How a small binder meets 5-carboxymethyl-2-hydroxymuconate Delta-isomerase

What does the binder cover on its target, 5-carboxymethyl-2-hydroxymuconate Delta-isomerase? It covers a surface built mostly of loops, with some helix beside them, and with lysines, an arginine, a histidine, a glutamate and a proline on show. The binder is a minibinder of 83 residues that lays three helices, and the loop between the second and third, against this surface.

Target sequence: MAHLTLEYSANLRDTGEFKQLCHDLAASLLSQKVYPIGGVRVRALPCEDYCVADGSLADAGFVHGTLKIGAGRSDAVKQKTLDDLFSVMKNHFATQFSKQGLALSLELYEFSEAGALKHNNLHTLFKKD

Starting binder sequence: GGDIELSPAQEAKLRELAARYVRVIANDYGDDVRRVSFKDFFPDVRNAAAADVVAELGIPDAESVEGAFERFARENWDRHMAQ

This is the structural model for those sequences.
Amino acid sequence: MAHLTLEYSANLRDTGEFKQLCHDLAASLLSQKVYPIGGVRVRALPCEDYCVADGSLADAGFVHGTLKIGAGRSDAVKQKTLDDLFSVMKNHFATQFSKQGLALSLELYEFSEAGALKHNNLHTLFKKD
Amino acid sequence: GGDIELSPAQEAKLRELAARYVRVIANDYGDDVRRVSFKDFFPDVRNAAAADVVAELGIPDAESVEGAFERFARENWDRHMAQ
């Protein structure tokens, strides 16, 4: 299971192309081949109320990603996942990063086996020829 | 290709990786694991473990041990499904 949540400052809503970013991040996760396709979900949530640093920099914004995956993959696999996803994020915002104050960040958490319940049929639906 | 011969240390590491990644992928599937065949399940295990197989066995690619890995993964799958 791989759940990626993007939290973003609402000033980026119209310029951030978050529908495309979600598709590109899902494609990155799938291309890594370490996450079953039926378990990949990506979403983006606007933060309507936010403050960047002390609030004094006009038009400053952020995008913070939180990836939650099933436990047991090695540190090397997890680091590769973060590096690939973060490259997609940096490339997506490269023009905006040059034009405004922008903070990008990404972190990863693992679900314990005892800490998650799962009921879905997507794994079988994506195994059909 | 044909599988390489495993040293006892390499075999022990490969068995541990097969057990680990069968558990990882079975947990990712949740209760949907009861509705897939091993044939459909195993590719996700193989792909998820590949980098660790390369690194921990010290080999150039994981395909050279896929036959042994699949056998060990099948043993762990059968045990999991018997629970």
């Amino acid at each position: 299971m791989a759940h990626l949540t993007l939290e973003y400052s609402a000033n980026l809503r119209d310029t951030g192309e978050f529908k495309q970013l979600c598709h590109d991040l899902a494609a990155s996760l799938l291309s890594q081949k370490v996450y079953p396709i039926g378990g990949v979900r990506v979403r983006a949530l606007p933060c309507e109320d936010y403050c960047v640093a002390d609030g004094s920099l006009a038009d400053a914004g952020f995008v913070h990603g939180t990836l939650k995956i099933g436990a047991g993959r090695s540190d090397a696999v997890k680091q590769k996942t973060l590096d690939d996803l973060f490259s997609v994020m940096k490339n997506h915002f490269a023009t905006q990063f040059s034009k405004q104050g922008l903070a990008l960040s990404l972190e990863l958490y693992e679900f314990s086996e005892a800490g998650a319940l799962k009921h879905n049929n997507l794994h079988t639906l994506f195994k059909k020829d | 290709g044909g599988d390489i011969e495993l040293s006892p240390a390499q075999e022990a590491k490969l068995r541990e990786l097969a057990a680990r990644y069968v558990r990882v992928i079975a947990n990712d599937y949740g209760d949907d694991v009861r509705r897939v065949s091993f044939k459909d399940f195993f590719p996700d295990v193989r792909n998820a473990a590949a980098a660790d197989v390369v690194a921990e066995l010290g080999i150039p690619d994981a395909e050279s041990v896929e036959g042994a890995f699949e056998r060990f993964a099948r043993e762990n799958w059968d045990r999991h499904m018997a629970q």

How does the starting design hold on? In helix 1, binder Tyr21 and Asp28 work around target Arg73, Arg23 pairs with Glu113, Asn27 bonds to Lys118, and Tyr29 packs on Pro36 and His123. In helix 2, Asp31 and Asp32 reach the stretch from His119 to Thr124. In helix 3, Asp40 and Asp44 meet Lys127, while Asn47 and Ala48 lie on Lys33 and Val34.

How is any of this known? The structures are computed models, and each verdict on binding is likewise calculated from the modelled interface; nothing here has been measured. Each trial changes the running best, which is replaced only when a variant is predicted to be better.

1. Quick sanity check on Val24Leu with Asp28Glu, both in helix 1: gain, loss, or wash? Loss, by prediction, so the starting design remains the running best. Leu24 packs on target Gly72 and Arg73 just as Val24 does. Glu28 keeps the salt bridge with Arg73 and the bond to the backbone of Met1, and adds one to the backbone of Gly70, but the binder's own backbone at 28 loses its hydrogen bond to His123. Tyr21 also loses its packing on Arg73, and Ala48 its packing on Val34. Perhaps the longer side chains disturb a close fit, though the pair cannot show which one matters.

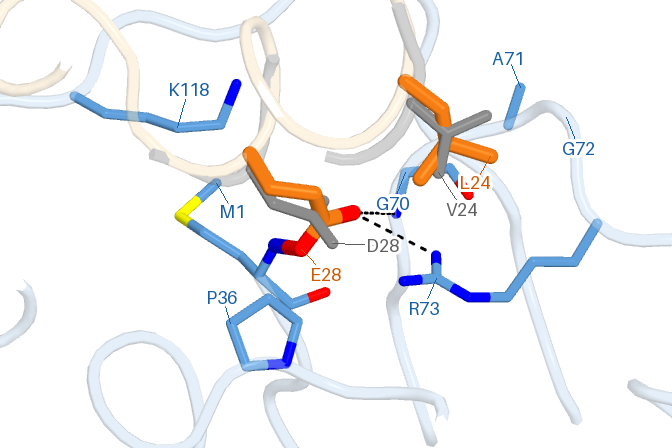
Val24Leu and Asp28Glu near target Met1, Gly70, Gly72 and Arg73, with the old side chains in gray, the new ones in orange and the target's residues in blue. Each close-up shows one of several predicted models, with close polar atoms joined by dashes; the description keeps to bonds found in a majority of the models.

2. Is Asp28Glu, this time with Asp31Leu at the start of helix 2, an upgrade? No, a predicted downgrade, and the running best stands. Glu28 now keeps every contact Asp28 has, including the backbone bond to His123. Position 31 changes more: Asp31 hydrogen-bonds to target His119 and packs on it, whereas Leu31 only grazes Lys118. A likely reason is that leucine's side chain cannot hydrogen-bond, though Glu28 may share the blame.

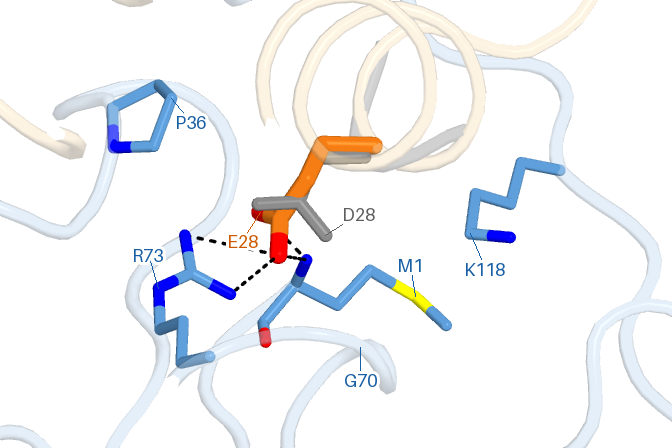
Asp28Glu beside target Met1, Pro36, Gly70, Arg73 and Lys118.

3. I'd welcome your opinion on whether Asp32Asn in helix 2, with Asp40Ser in helix 3, pushes the affinity of the binder up or down. Up, according to the prediction, and both mutations are carried forward. Asp32 bonds to the backbone of target His123 and Thr124; Asn32 instead bonds to Asn120, both to its backbone and to its side chain, and packs on His123 and Thr124. Ser40 still packs on Lys127 but loses a backbone hydrogen bond to it, while nearby Ser37 gains a bond to Asp129. One inference is that a neutral amide suits Asn120 better than a carboxylate does, but the two mutations are not separated.

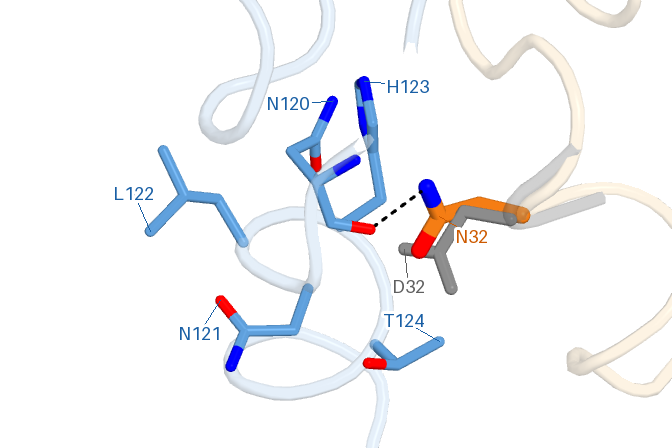
Asp32Asn beside target Asn120, Asn121, His123 and Thr124.

4. Quick sanity check on Tyr21Phe with Tyr29Glu, both in helix 1: gain, loss, or wash? Loss, and a large one in the prediction; the running best is unchanged. Tyr21 packs on target Arg73 and hydrogen-bonds to the backbone of Ser74. Phe21 packs on Gly72 and Arg73, but that bond is gone. Tyr29 packs on Pro36 and His123, while Glu29 keeps only His123. The probable cost is a lost hydroxyl at one position and a lost aromatic ring at the other, in unknown proportion.

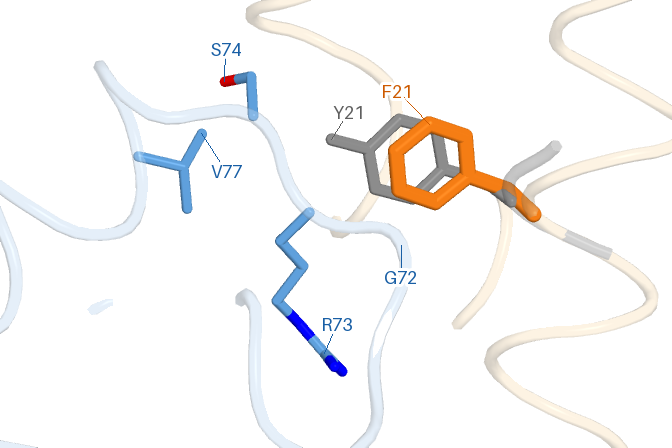
Tyr21Phe beside target Gly72, Arg73, Ser74 and Val77.

5. Is Asn32Asp, which restores the original residue, an upgrade when joined by Asn47Ala in helix 3? No, it is modelled as a downgrade, and the running best holds. Asp32 goes back to bonding with the backbone of target His123 and Thr124, and gives up both bonds to Asn120. Ala47 still packs on Lys33, as Asn47 does. The visible change is therefore at 32, which fits a preference for the neutral amide, although a hidden cost at 47 cannot be excluded.

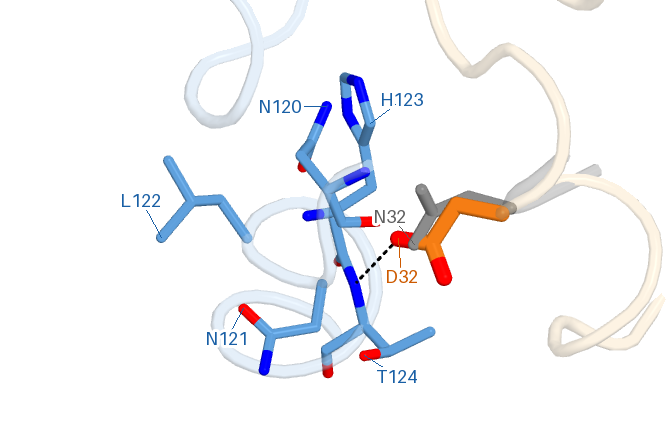
Asn32Asp beside target Asn120, Asn121, His123 and Thr124.

6. I'd welcome your opinion on whether Ile25Val with Asp28Arg, both in helix 1, pushes the affinity of the binder up or down. Down, and far down, in the prediction, so neither is kept. Ile25 packs on target Pro36, and Asp28 holds Arg73 through a salt bridge while also bonding to Met1 and His123. For the variant, the modelling settles on no reliable placement, so there are no new contacts to read. A plausible reason is charge: Arg28 would sit where an acid had faced Arg73, and like charges repel.

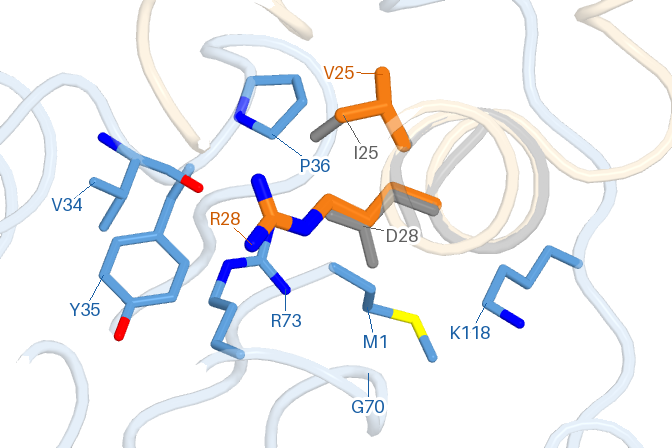
Ile25Val and Asp28Arg, laid onto the earlier design's pose, near target Met1, Pro36, Gly70 and Arg73.

7. Quick sanity check on Asn27Ser in helix 1 with Asn32Pro in helix 2: gain, loss, or wash? Loss, the prediction says, and the running best stays. Ser27 keeps the backbone bond to target Lys118 and packs on Glu113, but the side-chain bond to Lys118 disappears. Pro32 packs on Asn120 and His123 without any hydrogen bond. Elsewhere, Arg23 loses its salt bridge with Glu113, and Asp28 its backbone bond to His123. Proline's side chain has nothing to hydrogen-bond with, which probably contributes.

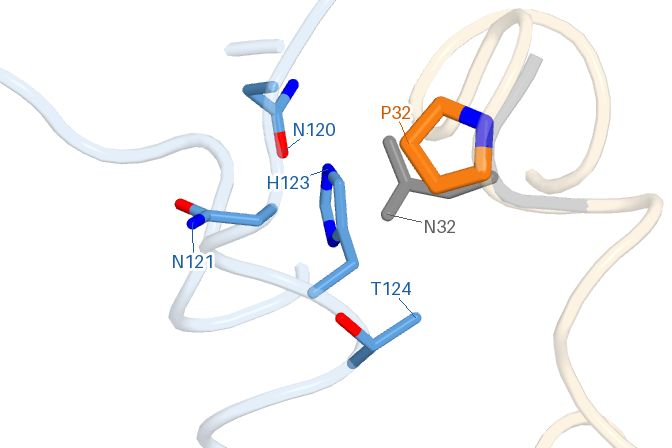
Asn32Pro beside target Asn120, Asn121, His123 and Thr124.

8. Is Asn32His in helix 2, together with Asp44Gln in helix 3, an upgrade? No, a severe downgrade by prediction, and the running best is kept. Before the change, Asn32 bonds to target Asn120, and Asp44 packs on Pro36 and forms a salt bridge with Lys127. Afterward the model offers no dependable pose, so the fate of each contact is unknown. Glutamine carries no charge and cannot replace that salt bridge, which may be part of the answer; what His32 contributes stays open.

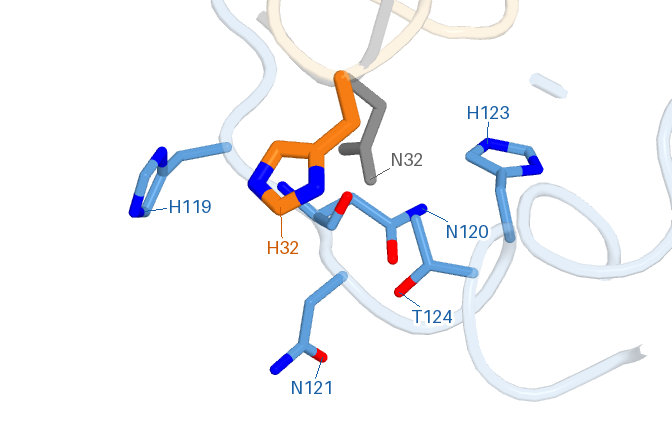
Asn32His beside target His119, Asn120, Asn121, His123 and Thr124.

9. I'd welcome your opinion on whether Arg35Phe at the end of helix 2, with Asn47Gln in helix 3, pushes the affinity of the binder up or down. Down, by a wide margin in the prediction; nothing is carried forward. Arg35 hydrogen-bonds to the backbone of target Asn120, but Phe35 merely skims Thr124. Gln47 packs on Lys33 much as Asn47 does. Tyr21, at a distance, also loses its bond to the backbone of Ser74. Phenylalanine cannot make the hydrogen bond that arginine makes, a likely part of the loss.

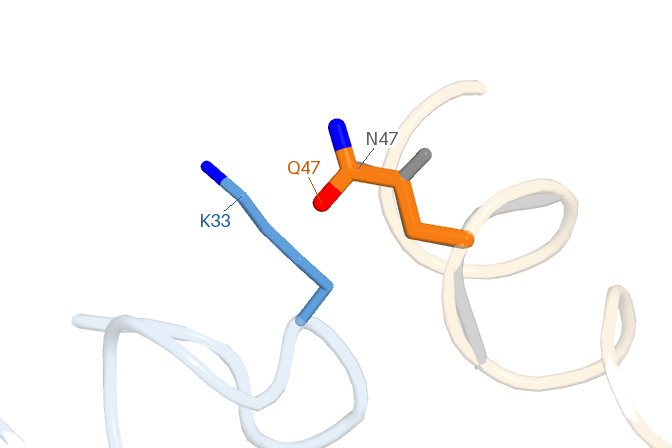
Asn47Gln beside target Lys33.

10. Quick sanity check on Asp31Val with Asn32Asp, neighbors in helix 2: gain, loss, or wash? Loss, as computed, and the running best remains. Val31 gives up the hydrogen bond to target His119 and leaves only a glancing touch. Asp32 still packs on His123 and Thr124, but has no hydrogen bond in this model. Asn27 gains a bond to Glu113, which evidently does not make up the difference. The simplest inference is that this polar stretch of the target is left with too few polar partners.

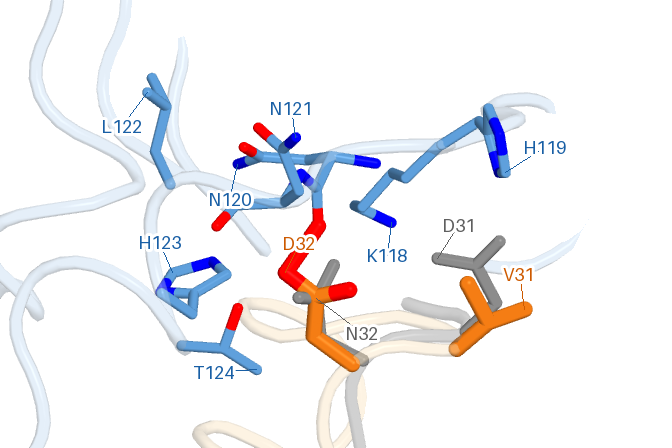
Asp31Val and Asn32Asp near target His119, Asn120, His123 and Thr124.

11. Is Asn27Val in helix 1, with Arg35Lys in helix 2, an upgrade? No, a downgrade in the prediction, and the running best is untouched. Val27 packs on target Glu113 and keeps the backbone bond to Lys118, but loses the side-chain bond. Lys35 packs on Thr124 and no longer bonds to the backbone of Asn120, so keeping the positive charge at 35 does not keep the contact. Each mutation trades a hydrogen bond for modest packing, which may explain the result.

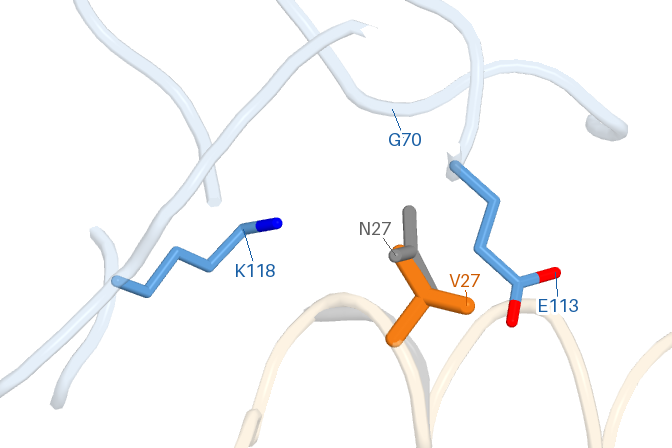
Asn27Val beside target Gly70, Glu113 and Lys118.

12. I'd welcome your opinion on whether Asn27Trp in helix 1, with Asp31Glu in helix 2, pushes the affinity of the binder up or down. Up, the prediction says, and both become part of the running best. Trp27 loses the side-chain bond to target Lys118 but keeps the backbone one, and now packs on Met1, Gly70, Phe111, Glu113, Ala116 and Lys118. Glu31 retains the hydrogen bond to His119, though not the packing. The likely gain is the broad cover of a large aromatic side chain, but the contribution of Glu31 is not isolated.

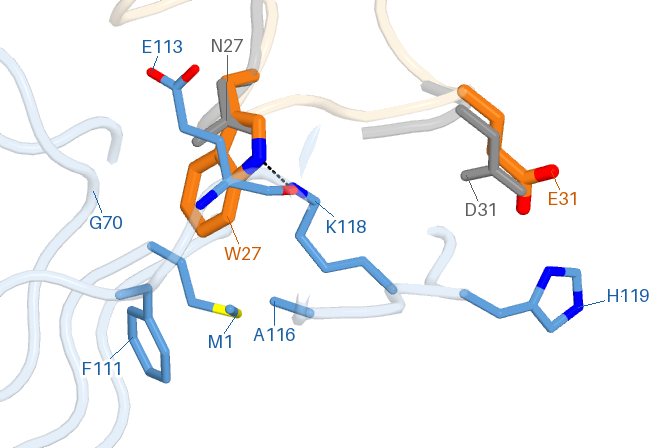
Asn27Trp and Asp31Glu near target Met1, Gly70, Phe111, Glu113, Ala116, Lys118 and His119.

13. Quick sanity check on Tyr29Ser in helix 1 with Arg35Gln in helix 2: gain, loss, or wash? Loss, and a heavy one by prediction, so the running best stays put. Tyr29 packs on target Pro36 and His123, while Ser29 hardly reaches His123. At 35, arginine's packing on Thr124 gives way to a hydrogen bond from glutamine to the same residue. Since position 35 still has a partner, the small serine is the more obvious weakness, though that is an inference from a paired change.

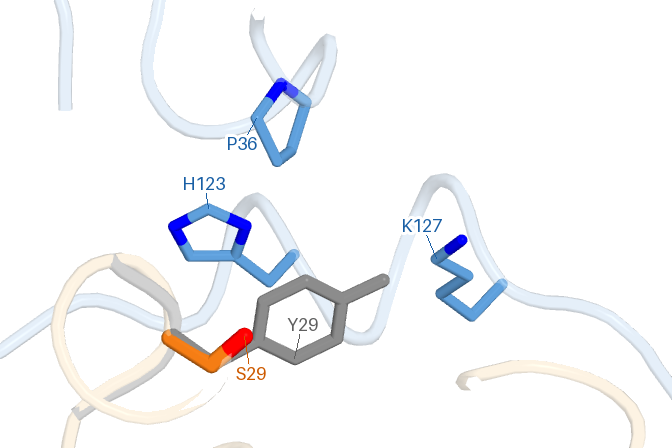
Tyr29Ser beside target Pro36, His123 and Lys127.

14. Is Val24Ala in helix 1, with Val36Leu in the loop after helix 2, an upgrade? Yes, a predicted upgrade, and both mutations are carried forward. Ala24 packs on target Gly72 but no longer on Arg73. Leu36 keeps Lys127 and loses Thr124. Arg20 now packs on Gly72 and Asp28 on Met1, yet Asn32 loses its bond to the Asn120 side chain, and Ser40 and Asp44 each lose some packing. The contacts do not explain this improvement.

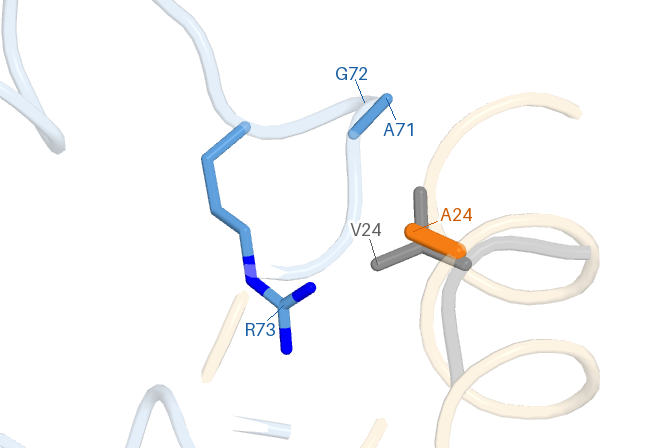
Val24Ala beside target Ala71, Gly72 and Arg73.

15. I'd welcome your opinion on whether Glu31Trp in helix 2, with Ser37Asn in the following loop, pushes the affinity of the binder up or down. Down, in the model's estimate, and the running best is retained. Glu31 hydrogen-bonds to target His119, and Ser37 to Asp129. Neither Trp31 nor Asn37 holds any lasting contact with the target. Losing both polar links probably accounts for the drop, and the bulk of tryptophan finds nothing to cover here.

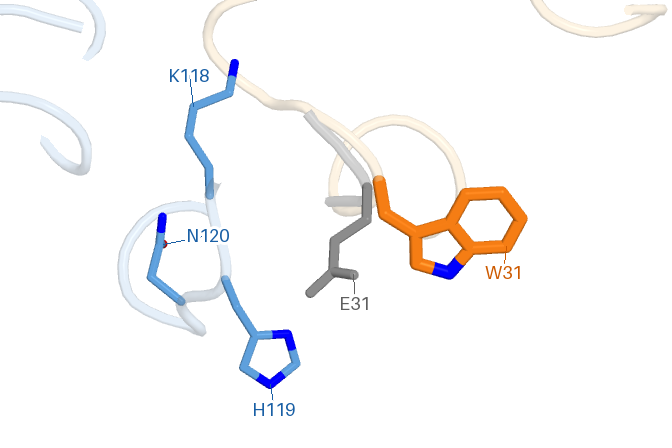
Glu31Trp beside target Lys118, His119 and Asn120.

16. Quick sanity check on Tyr29Ile in helix 1 with Ala48Pro in helix 3: gain, loss, or wash? Loss, again a large one by prediction, and the running best stands. Ile29 still packs on target Pro36 and His123, as Tyr29 does. Pro48 still packs on Val34, but the backbone hydrogen bond between 48 and Lys33 is gone. Trp27 also loses its packing on Lys118, and Asp28 its packing on Met1 and its backbone bond to His123. Proline is ill suited to backbone hydrogen bonding within a helix, a likely factor, though the lost aromatic ring may matter too.

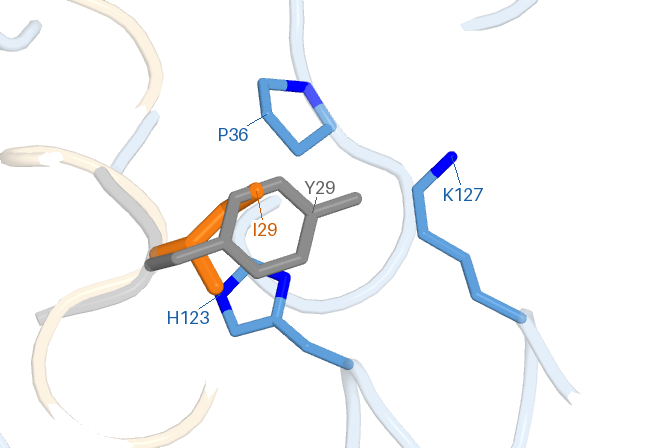
Tyr29Ile beside target Pro36, His123 and Lys127.

Which design comes out best? It is the running best formed in trial 14, carrying Val24Ala, Asn27Trp, Asp31Glu, Asp32Asn, Val36Leu and Asp40Ser. It is predicted to be far better than the starting design, although whether it binds in reality is unknown.

Final binder sequence: GGDIELSPAQEAKLRELAARYVRAIAWDYGENVRRLSFKSFFPDVRNAAAADVVAELGIPDAESVEGAFERFARENWDRHMAQ

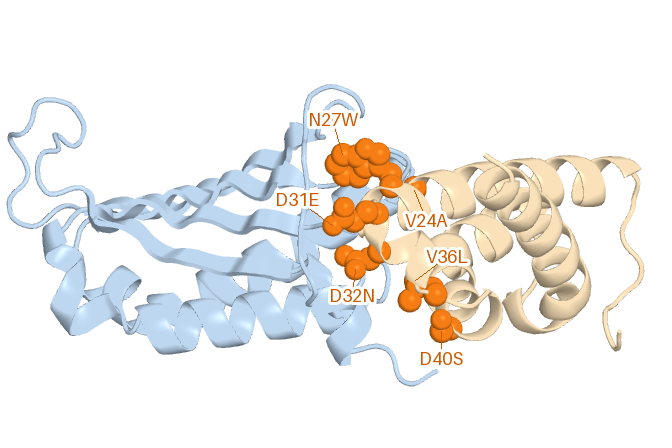
The whole final complex, with the target in pale blue, the binder in pale orange and the side chains that differ from the start as orange spheres.

What, then, does this target want from a binder? The predictions favor a large aromatic at 27, lying across the surface from Met1 to Lys118; serine and valine there both appear in weaker designs. They favor tyrosine at 29, where glutamate, serine and isoleucine all accompany large losses, and at 21, where the hydroxyl reaches Ser74. They also favor a short acid at 28 to face Arg73: arginine there coincides with a collapse, and glutamate with milder losses.

And along helix 2 and beyond? An acid at 31 keeps the bond to His119, which leucine, valine and tryptophan all lose. Asparagine at 32 looks better than aspartate, proline or histidine, and arginine at 35 better than phenylalanine, lysine or glutamine. Asp44 offers Lys127 a salt bridge, Ser37 bonds to Asp129, and Ala48 links its backbone to Lys33, so proline is best avoided there. Position 47 seems more tolerant in its contacts, since alanine and glutamine pack on Lys33 as asparagine does, though both belong to weaker pairs.

How firmly should these lessons be held? Loosely, because every trial changes two residues at once. The best-supported ones, at 27, 29, 31 and 32, rest on several variants pointing the same way; those at 21, 44 and 48 rest on a single pair each, and the benefit of alanine at 24 with leucine at 36 remains unexplained.